The target is a DUF6508 domain-containing protein from Pseudomonas, possibly a single domain of it. Its site is a mostly helical surface with adjoining loops, and the binder is a nanobody of 119 residues.

Target sequence: MSSTISNNDLSIILTAAPDFKRLKVAGSLDKAWRQTLWLFLHVLYQQGFVLSFDWQAEFAGKEKDLADVGALRVMSLEGVRKVLTAHVRMDRLCEGHLNSIAESGYLEQLVERLNVLRS

Starting nanobody: EVQLVESGGGLVQPGGSLRLSCAASGRTSSIVEIGWFRQAPGQEREFVALILVLIDIPDYSDSAKGRFTISRDNAKNTVYLQMNSLKPEDTGVYFCAARTRERLTRYYWGQGTQVTVSS

The two are predicted to dock like this:
């Protein structure tokens, strides 16, 4: 399994990113919002962005760190991959988790960090 | 509406194997994720394995990777979990779970099938 993500891979991922301006409208777009996220997640998997690691051990007791925008602004590509992977995995255990991360603005900041890291 | 029926659970010795089946019925063409979770007594339900249906890519928990294999029979709307090298820690109720494009925030759940690995 390749753990390396090229600038071309990042460009494909960023092109698939949701339009966060349209998705900030509260509540009325819950199904449409999730469908937009679903397409983005497909691209993450197709490009091999999701990592295999013990995410529960690495983030145990550190749930606040997974939503820390300040830390995100200086995070390495590997760090962003781990944080995003943890959120994808948490969404399988906590219904609506990715919606909450998107509604809080954290997902938008994460995508913006990827855009910075591409350059 | 989707209904999920699990089968194939049982009692097995450590090191043994089991194959779980999940038959899906109802609006199965709407399924976008399908897979397995498990729950041991007194513990929270945990992710085991999922298939992202539209792109046919599996994802595994760390505990399942290398020992368990998820697969689908598209003609029968059935998902399988092949479990090898079973350990007492794998004991629990295994639930089939699916998400549909119309209801992306919540899983449909089967009733579960018991897997017991005796030490």
């Amino acid at each position: 399994m390749s753990s390396t993500i090229s600038n071309n891979d990042l460009s494909i991922i960023l092109t698939a990113a949701p339009d966060f301006k349209r998705l900030k409208v509260a509540g009325s777009l819950d199904k449409a919002w999730r469908q937009t996220l679903w397409l983005f997640l497909h691209v993450l998997y197709q490009q091999g962005f999701v990592l295999s690691f013990d995410w529960q051990a690495e983030f145990a007791g550190k749930e606040k760190d997974l939503a820390d925008v300040g830390a995100l602004r200086v995070m390495s590509l590997e760090g962003v991959r781990k944080v995003l992977t943890a959120h994808v995995r948490m969404d399988r255990l906590c219904e609506g988790h990715l919606n909450s991360i998107a509604e809080s603005g954290y997902l938008e900041q994460l995508v913006e960090r990827l855009n910075v890291l591409r350059s | 509406e989707v209904q999920l029926v699990e089968s194939g659970g049982g009692l097995v010795q450590p090191g043994g194997s089991l194959r779980l089946s999940c038959a899906a019925s109802g609006r199965t063409s709407s399924i976008v994720e399908i897979g397995w979770f498990r729950q041991a007594p007194g513990q929270e339900r945990e992710f085991v394995a999922l298939i992202l249906v539209l792109i046919d890519i599996p994802d595994y928990s760390d505990s399942a990777k290398g020992r368990f294999t998820i697969s689908r029979d598209n003609a029968k709307n059935t998902v399988y979990l092949q479990m090898n090298s079973l350990k007492p820690e794998d004991t629990g109720v295994y639930f089939c779970a699916a998400r549909t494009r119309e209801r992306l925030t919540r899983y449909y759940w089967g009733q579960g099938t018991q897997v017991t690995v005796s030490s």

Numbering is sequential along each chain and follows no antibody scheme. One part of the target's site presents the aromatic and polar residues Q35, W38, H42 and Y45, and another the charged residues R89, D91, R92 and E95. All structures and changes in binding here are computed, not measured.

The first trial changes V to W at position 32, in CDR1. Relative to the starting design, this makes the nanobody a far better predicted binder. Valine touches only target W38, whereas tryptophan also reaches Q35 and L39, so its large ring probably helps by covering more of the helix. This variant becomes the current lead.

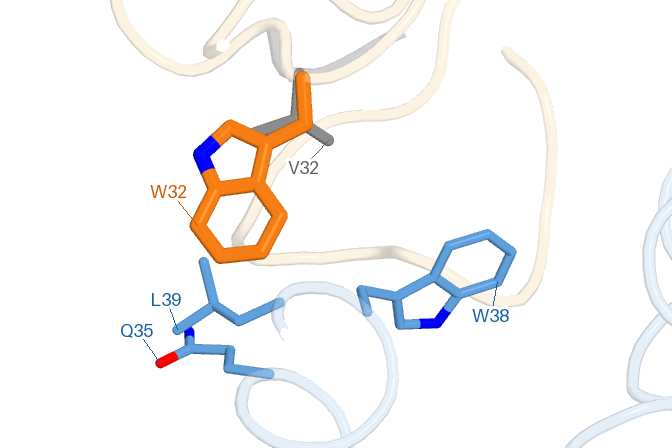
V to W at position 32, with the old side chain in gray, the new one in orange and target Q35, W38 and L39 in blue. In every panel, a dashed line is a polar contact in that particular model; the text follows the consensus of the predictions, so the two can differ.

With D to F at position 59, in CDR2, the nanobody is predicted to bind far less tightly. The aspartate forms salt bridges with target R89 and R92 and a hydrogen bond to Y45. Phenylalanine can supply none of these, which likely explains why the variant has no reliable modelled complex.

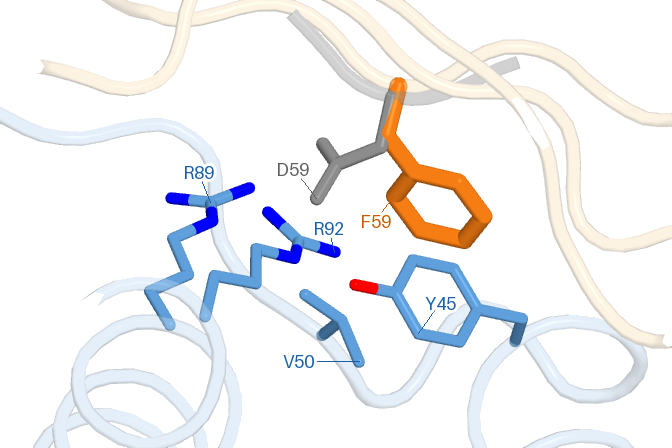
D to F at position 59, laid onto the current lead's pose, with target Y45, V50, R89 and R92.

Computationally, L to W at position 50, in CDR2, compares very unfavorably with the current lead. Leucine rests against target R92, while the tryptophan variant cannot be placed with confidence. The contacts do not reveal why.

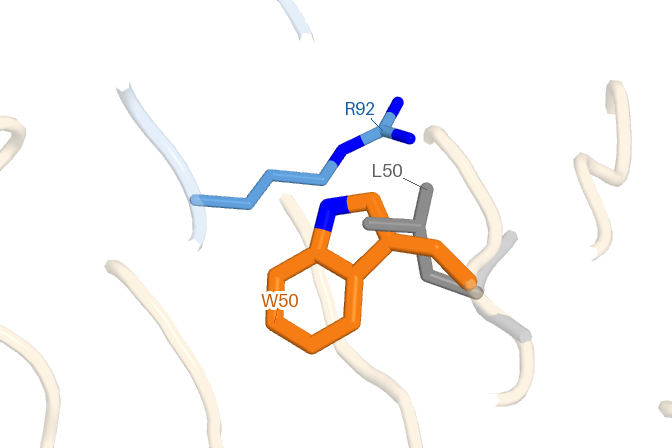
L to W at position 50, with target R92.

Relative to the current lead, R to H at position 106, in CDR3, makes a far poorer predicted binder. Arginine forms a salt bridge with target E95, which the shorter, mostly neutral histidine only grazes. Binder Y107 gains contact with E95, but binder R101 loses its backbone hydrogen bond to target Q35. The missing charge pair is a plausible cause.

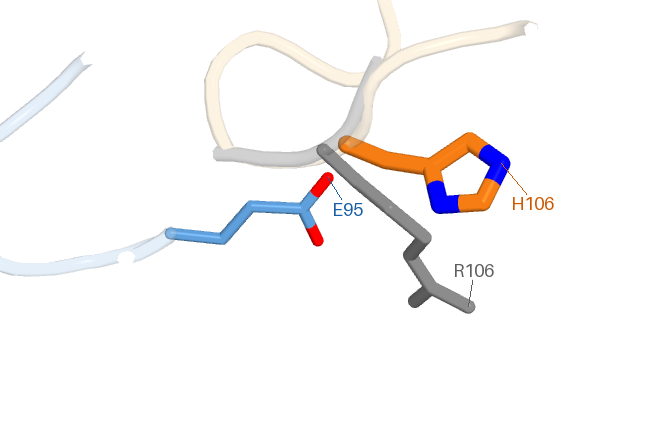
R to H at position 106, with target E95.

With R to E at position 101, also in CDR3, the nanobody is expected to bind less tightly. The backbone hydrogen bond to target Q35 gives way to glancing contact with K31 and Q35. Glutamate forms no salt bridge with that lysine and may shift the loop.

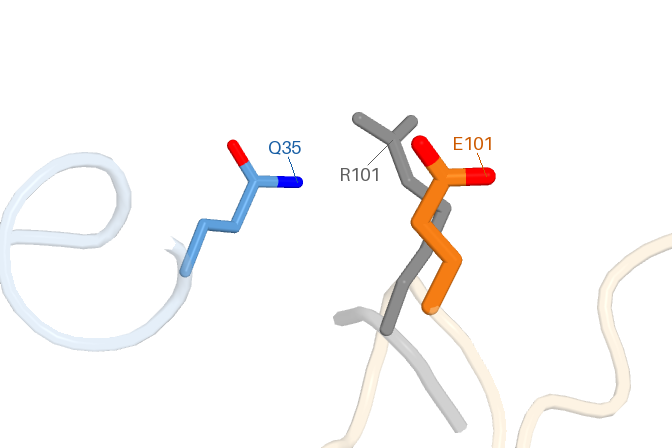
R to E at position 101, with target Q35.

Computationally, I to P at position 57, in CDR2, fares far worse than the current lead. Isoleucine lies against target Y45 and Q46, and with proline no dependable binding geometry emerges. Proline restricts the backbone and lacks an amide hydrogen, so it may distort the segment leading to binder D59.

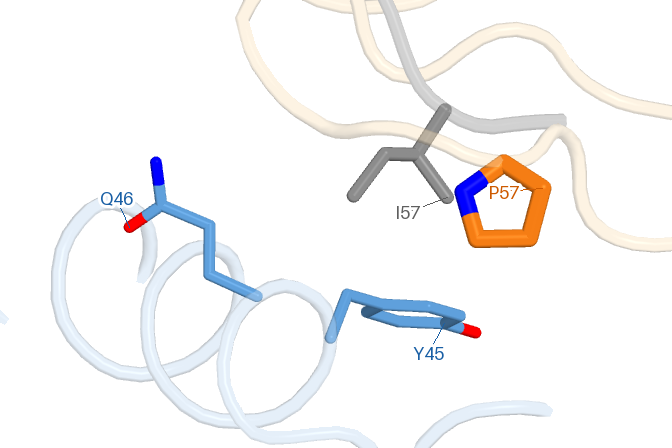
I to P at position 57, laid onto the current lead's pose, with target Y45 and Q46.

Relative to the current lead, R to S at position 101 makes a better predicted binder. Serine keeps the backbone bond to target Q35. Binder T105 now meets target R34 and W38, and binder Y107 gains a backbone hydrogen bond to E95, while binder I57 and D62 lose their packing against target Y45 and D54, respectively. The small side chain may let CDR3 settle closer, and the substitution is carried forward.

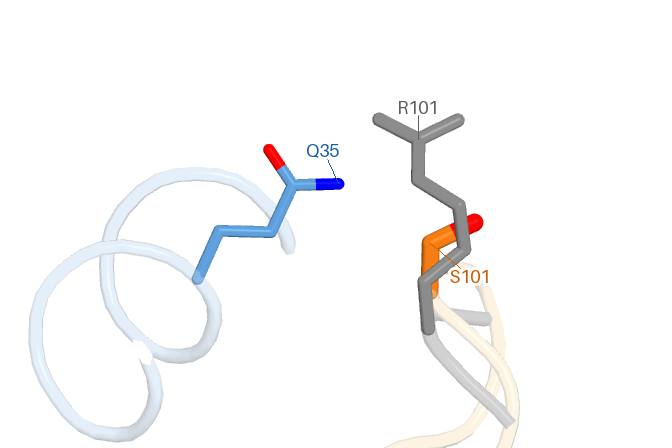
R to S at position 101, with target Q35.

With L to W at position 50, now tried alongside binder S101, the nanobody is predicted to bind about as tightly as the current lead. Tryptophan touches target R92 as leucine does. Binder E33 gains contact with target H42, and binder T105 and Y107 gain hydrogen bonds to the target backbone at G96 and R92, without a net benefit. Tolerance of this ring evidently depends on the rest of the design, and leucine stays.

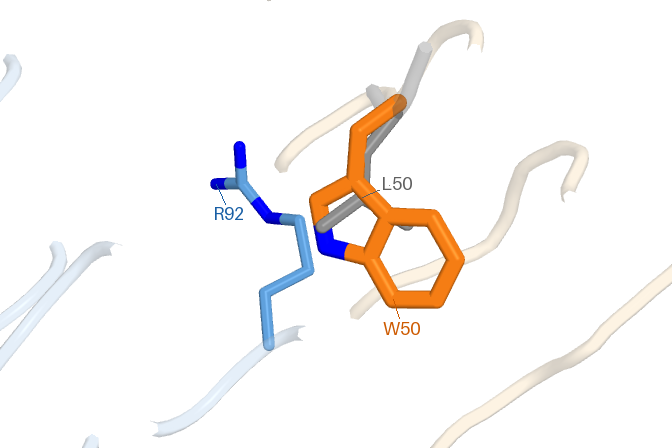
L to W at position 50, with target R92.

Computationally, R to K at position 99, in CDR3, compares favorably with the current lead. Lysine keeps the salt bridge with target D91 but gives up arginine's contact with W38 and its hydrogen bond to the D91 backbone. Binder Y107 also stops packing against target E95. These losses do not explain the gain, though a slimmer cation may fit more easily. Lysine joins W32 and S101 in the current lead.

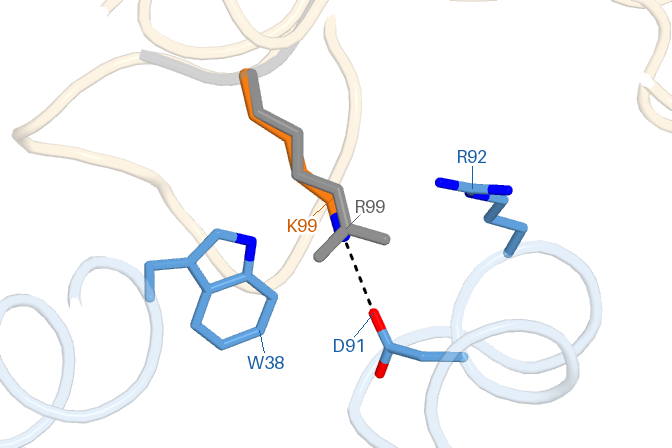
R to K at position 99, with target W38, D91 and R92.

Relative to the current lead, Y to K at position 107, in CDR3, makes a far poorer predicted binder. Tyrosine bonds to target E95 through its backbone, which lysine could in principle also do, yet the variant's placement is uncertain. The aromatic ring may help hold the loop in shape.

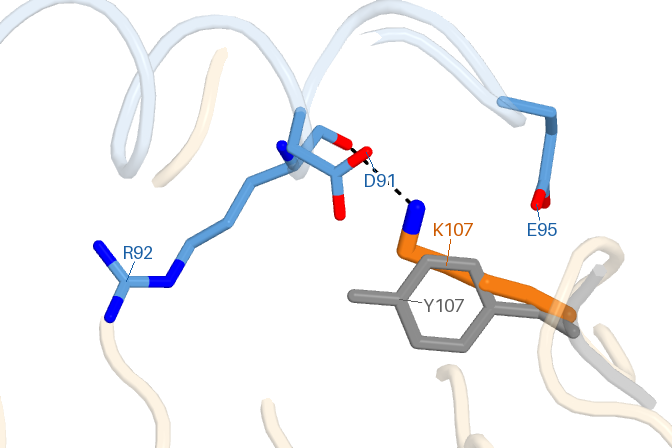
Y to K at position 107, with target D91, R92 and E95.

With L to G at position 50, the nanobody is expected to bind far less tightly. Glycine removes the side chain that meets target R92, and no convincing complex results. Since tryptophan is tolerated in one background, this position seems to need some bulk, with leucine the more dependable choice.

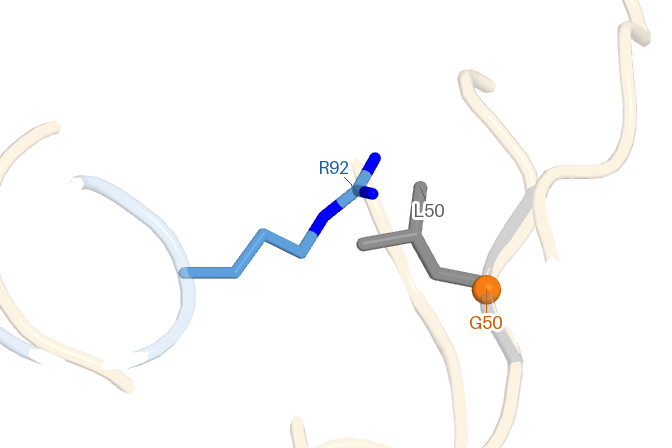
L to G at position 50, with target R92.

Computationally, S to T at position 101 compares very unfavorably with the current lead. Serine's backbone bonds to target Q35, whereas the threonine variant has no trustworthy fit. Threonine adds only a methyl group, but branching next to the backbone may disfavor the loop shape that both serine and arginine allow.

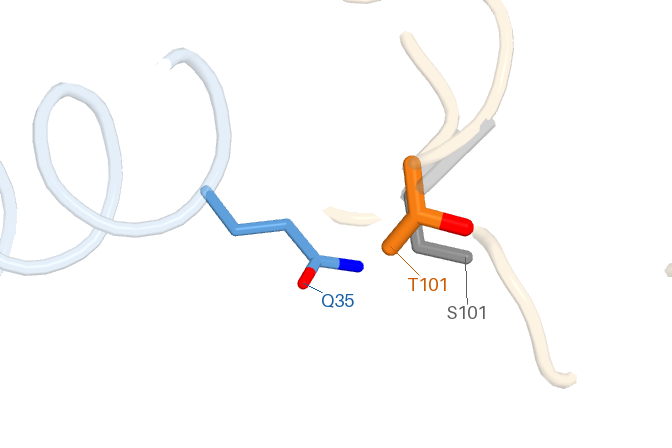
S to T at position 101, with target Q35.

Relative to the current lead, Y to Q at position 107 gives a far poorer predicted binder. The model is too uncertain to show whether the backbone bond to target E95 survives. A neutral side chain thus does poorly here, as a charged one does, which points to the loss of tyrosine itself.

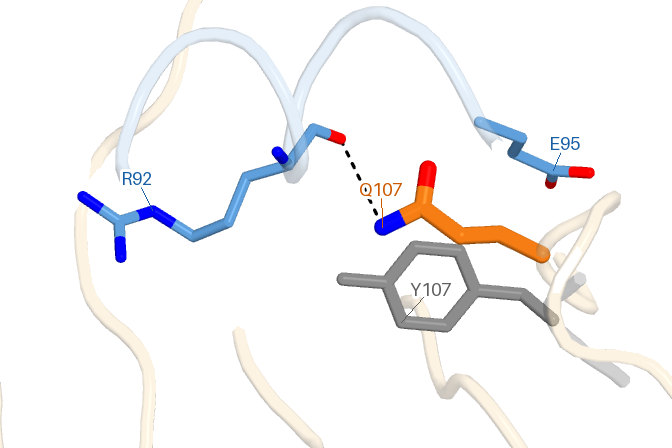
Y to Q at position 107, with target R92 and E95.

With L to G at position 52, in CDR2, modelled binding is far weaker. Leucine sits against target H42 and Y45, and the glycine variant finds no clear position on the target. Glycine presumably leaves those rings uncovered and may also loosen the loop.

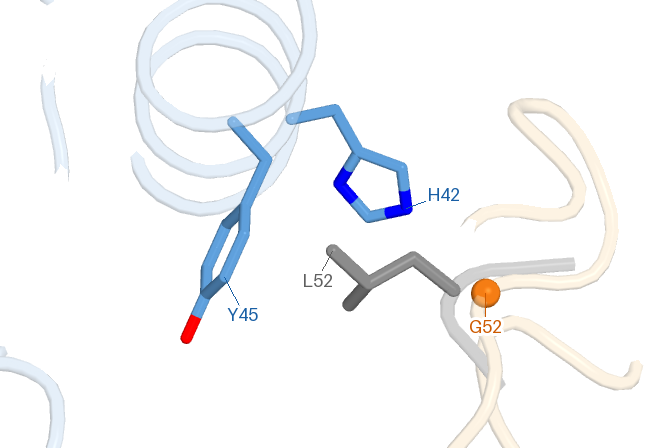
L to G at position 52, laid onto the current lead's pose, with target H42 and Y45.

Computationally, E to Y at position 33, in CDR1, fares far worse than the current lead. Glutamate hydrogen-bonds to target W38, while tyrosine yields no reliable complex. Its bulky ring may crowd the helix and fail to reproduce that bond.

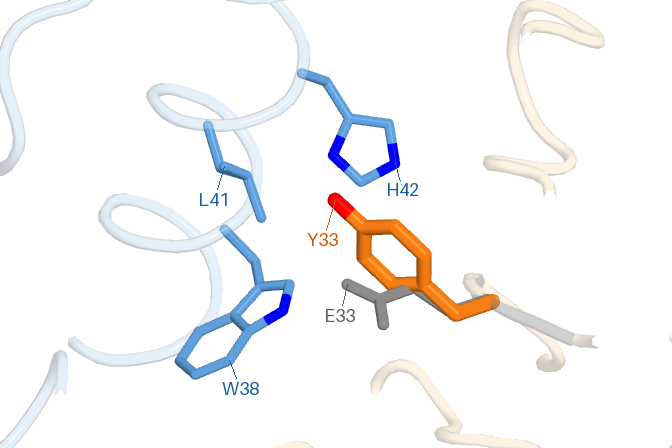
E to Y at position 33, laid onto the current lead's pose, with target W38, L41 and H42.

Relative to the current lead, W to I at position 32 makes a far poorer predicted binder. Tryptophan spans target Q35, W38 and L39, and without it the binding geometry is unresolved. Isoleucine resembles the original valine, suggesting that hydrophobicity alone cannot replace the broad ring.

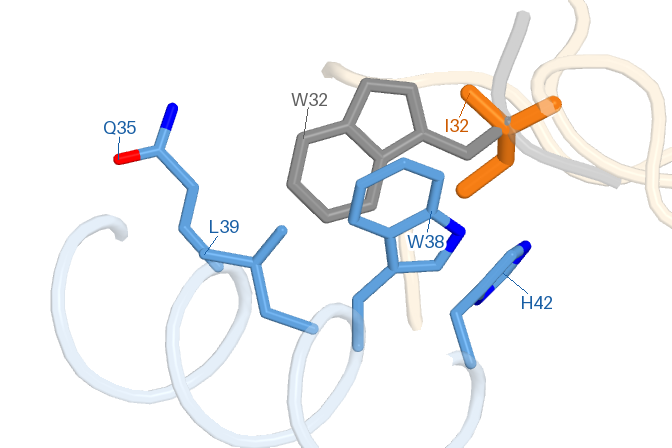
W to I at position 32, with target Q35, W38, L39 and H42.

With L to I at position 104, in CDR3, the nanobody is predicted to bind far less tightly. Leucine nestles among target R34, Q35 and W38, but the isoleucine variant cannot be positioned reliably. The two are isomers, so the location of the branch probably matters, for either packing or loop shape.

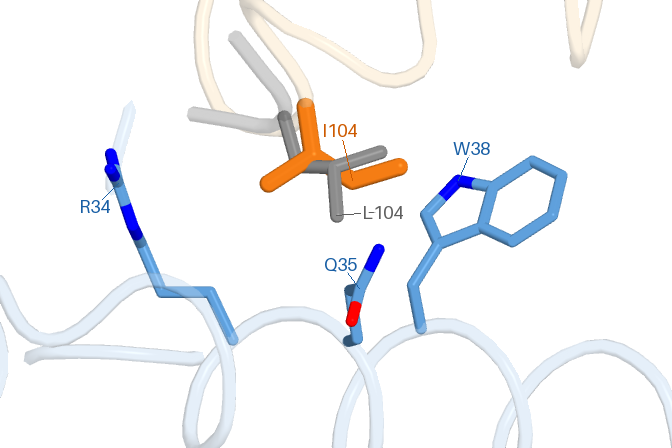
L to I at position 104, with target R34, Q35 and W38.

The best design overall carries V to W at position 32, R to K at position 99 and R to S at position 101. It is predicted to bind far better than the starting nanobody, and its interface is modelled with confidence.

Final nanobody: EVQLVESGGGLVQPGGSLRLSCAASGRTSSIWEIGWFRQAPGQEREFVALILVLIDIPDYSDSAKGRFTISRDNAKNTVYLQMNSLKPEDTGVYFCAAKTSERLTRYYWGQGTQVTVSS

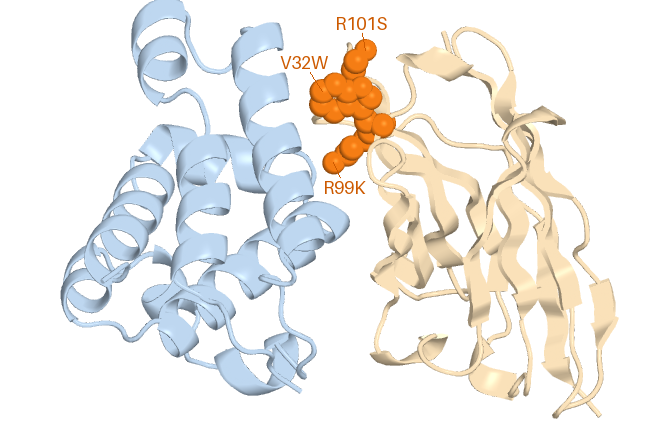
The whole final complex, with the target in pale blue, the nanobody in pale orange and the side chains that differ from the start as orange spheres.

Along the target helix bearing W38, the predictions favor well-shaped hydrophobic side chains on the binder: a broad tryptophan at 32, leucine at 104, leucine at 52 against target H42 and Y45, and isoleucine at 57. Glutamate at 33 adds a hydrogen bond to W38. At the charged patch they favor complementary charges, with aspartate at 59 facing target R89 and R92, lysine at 99 facing D91, and arginine at 106 beside E95. Leucine at 50 supplies packing against R92.

Binder positions 101 and 107 bond through their backbones, yet their side chains matter, and the predictions prefer a small, unbranched serine at 101 and tyrosine at 107. They disfavor glycine at 50 or 52, proline at 57, tyrosine at 33, isoleucine at 32, glutamate at 101 and loss of the charge at 59 or 106. They also warn against seemingly conservative substitutions that put a branch next to the backbone at 101 or 104.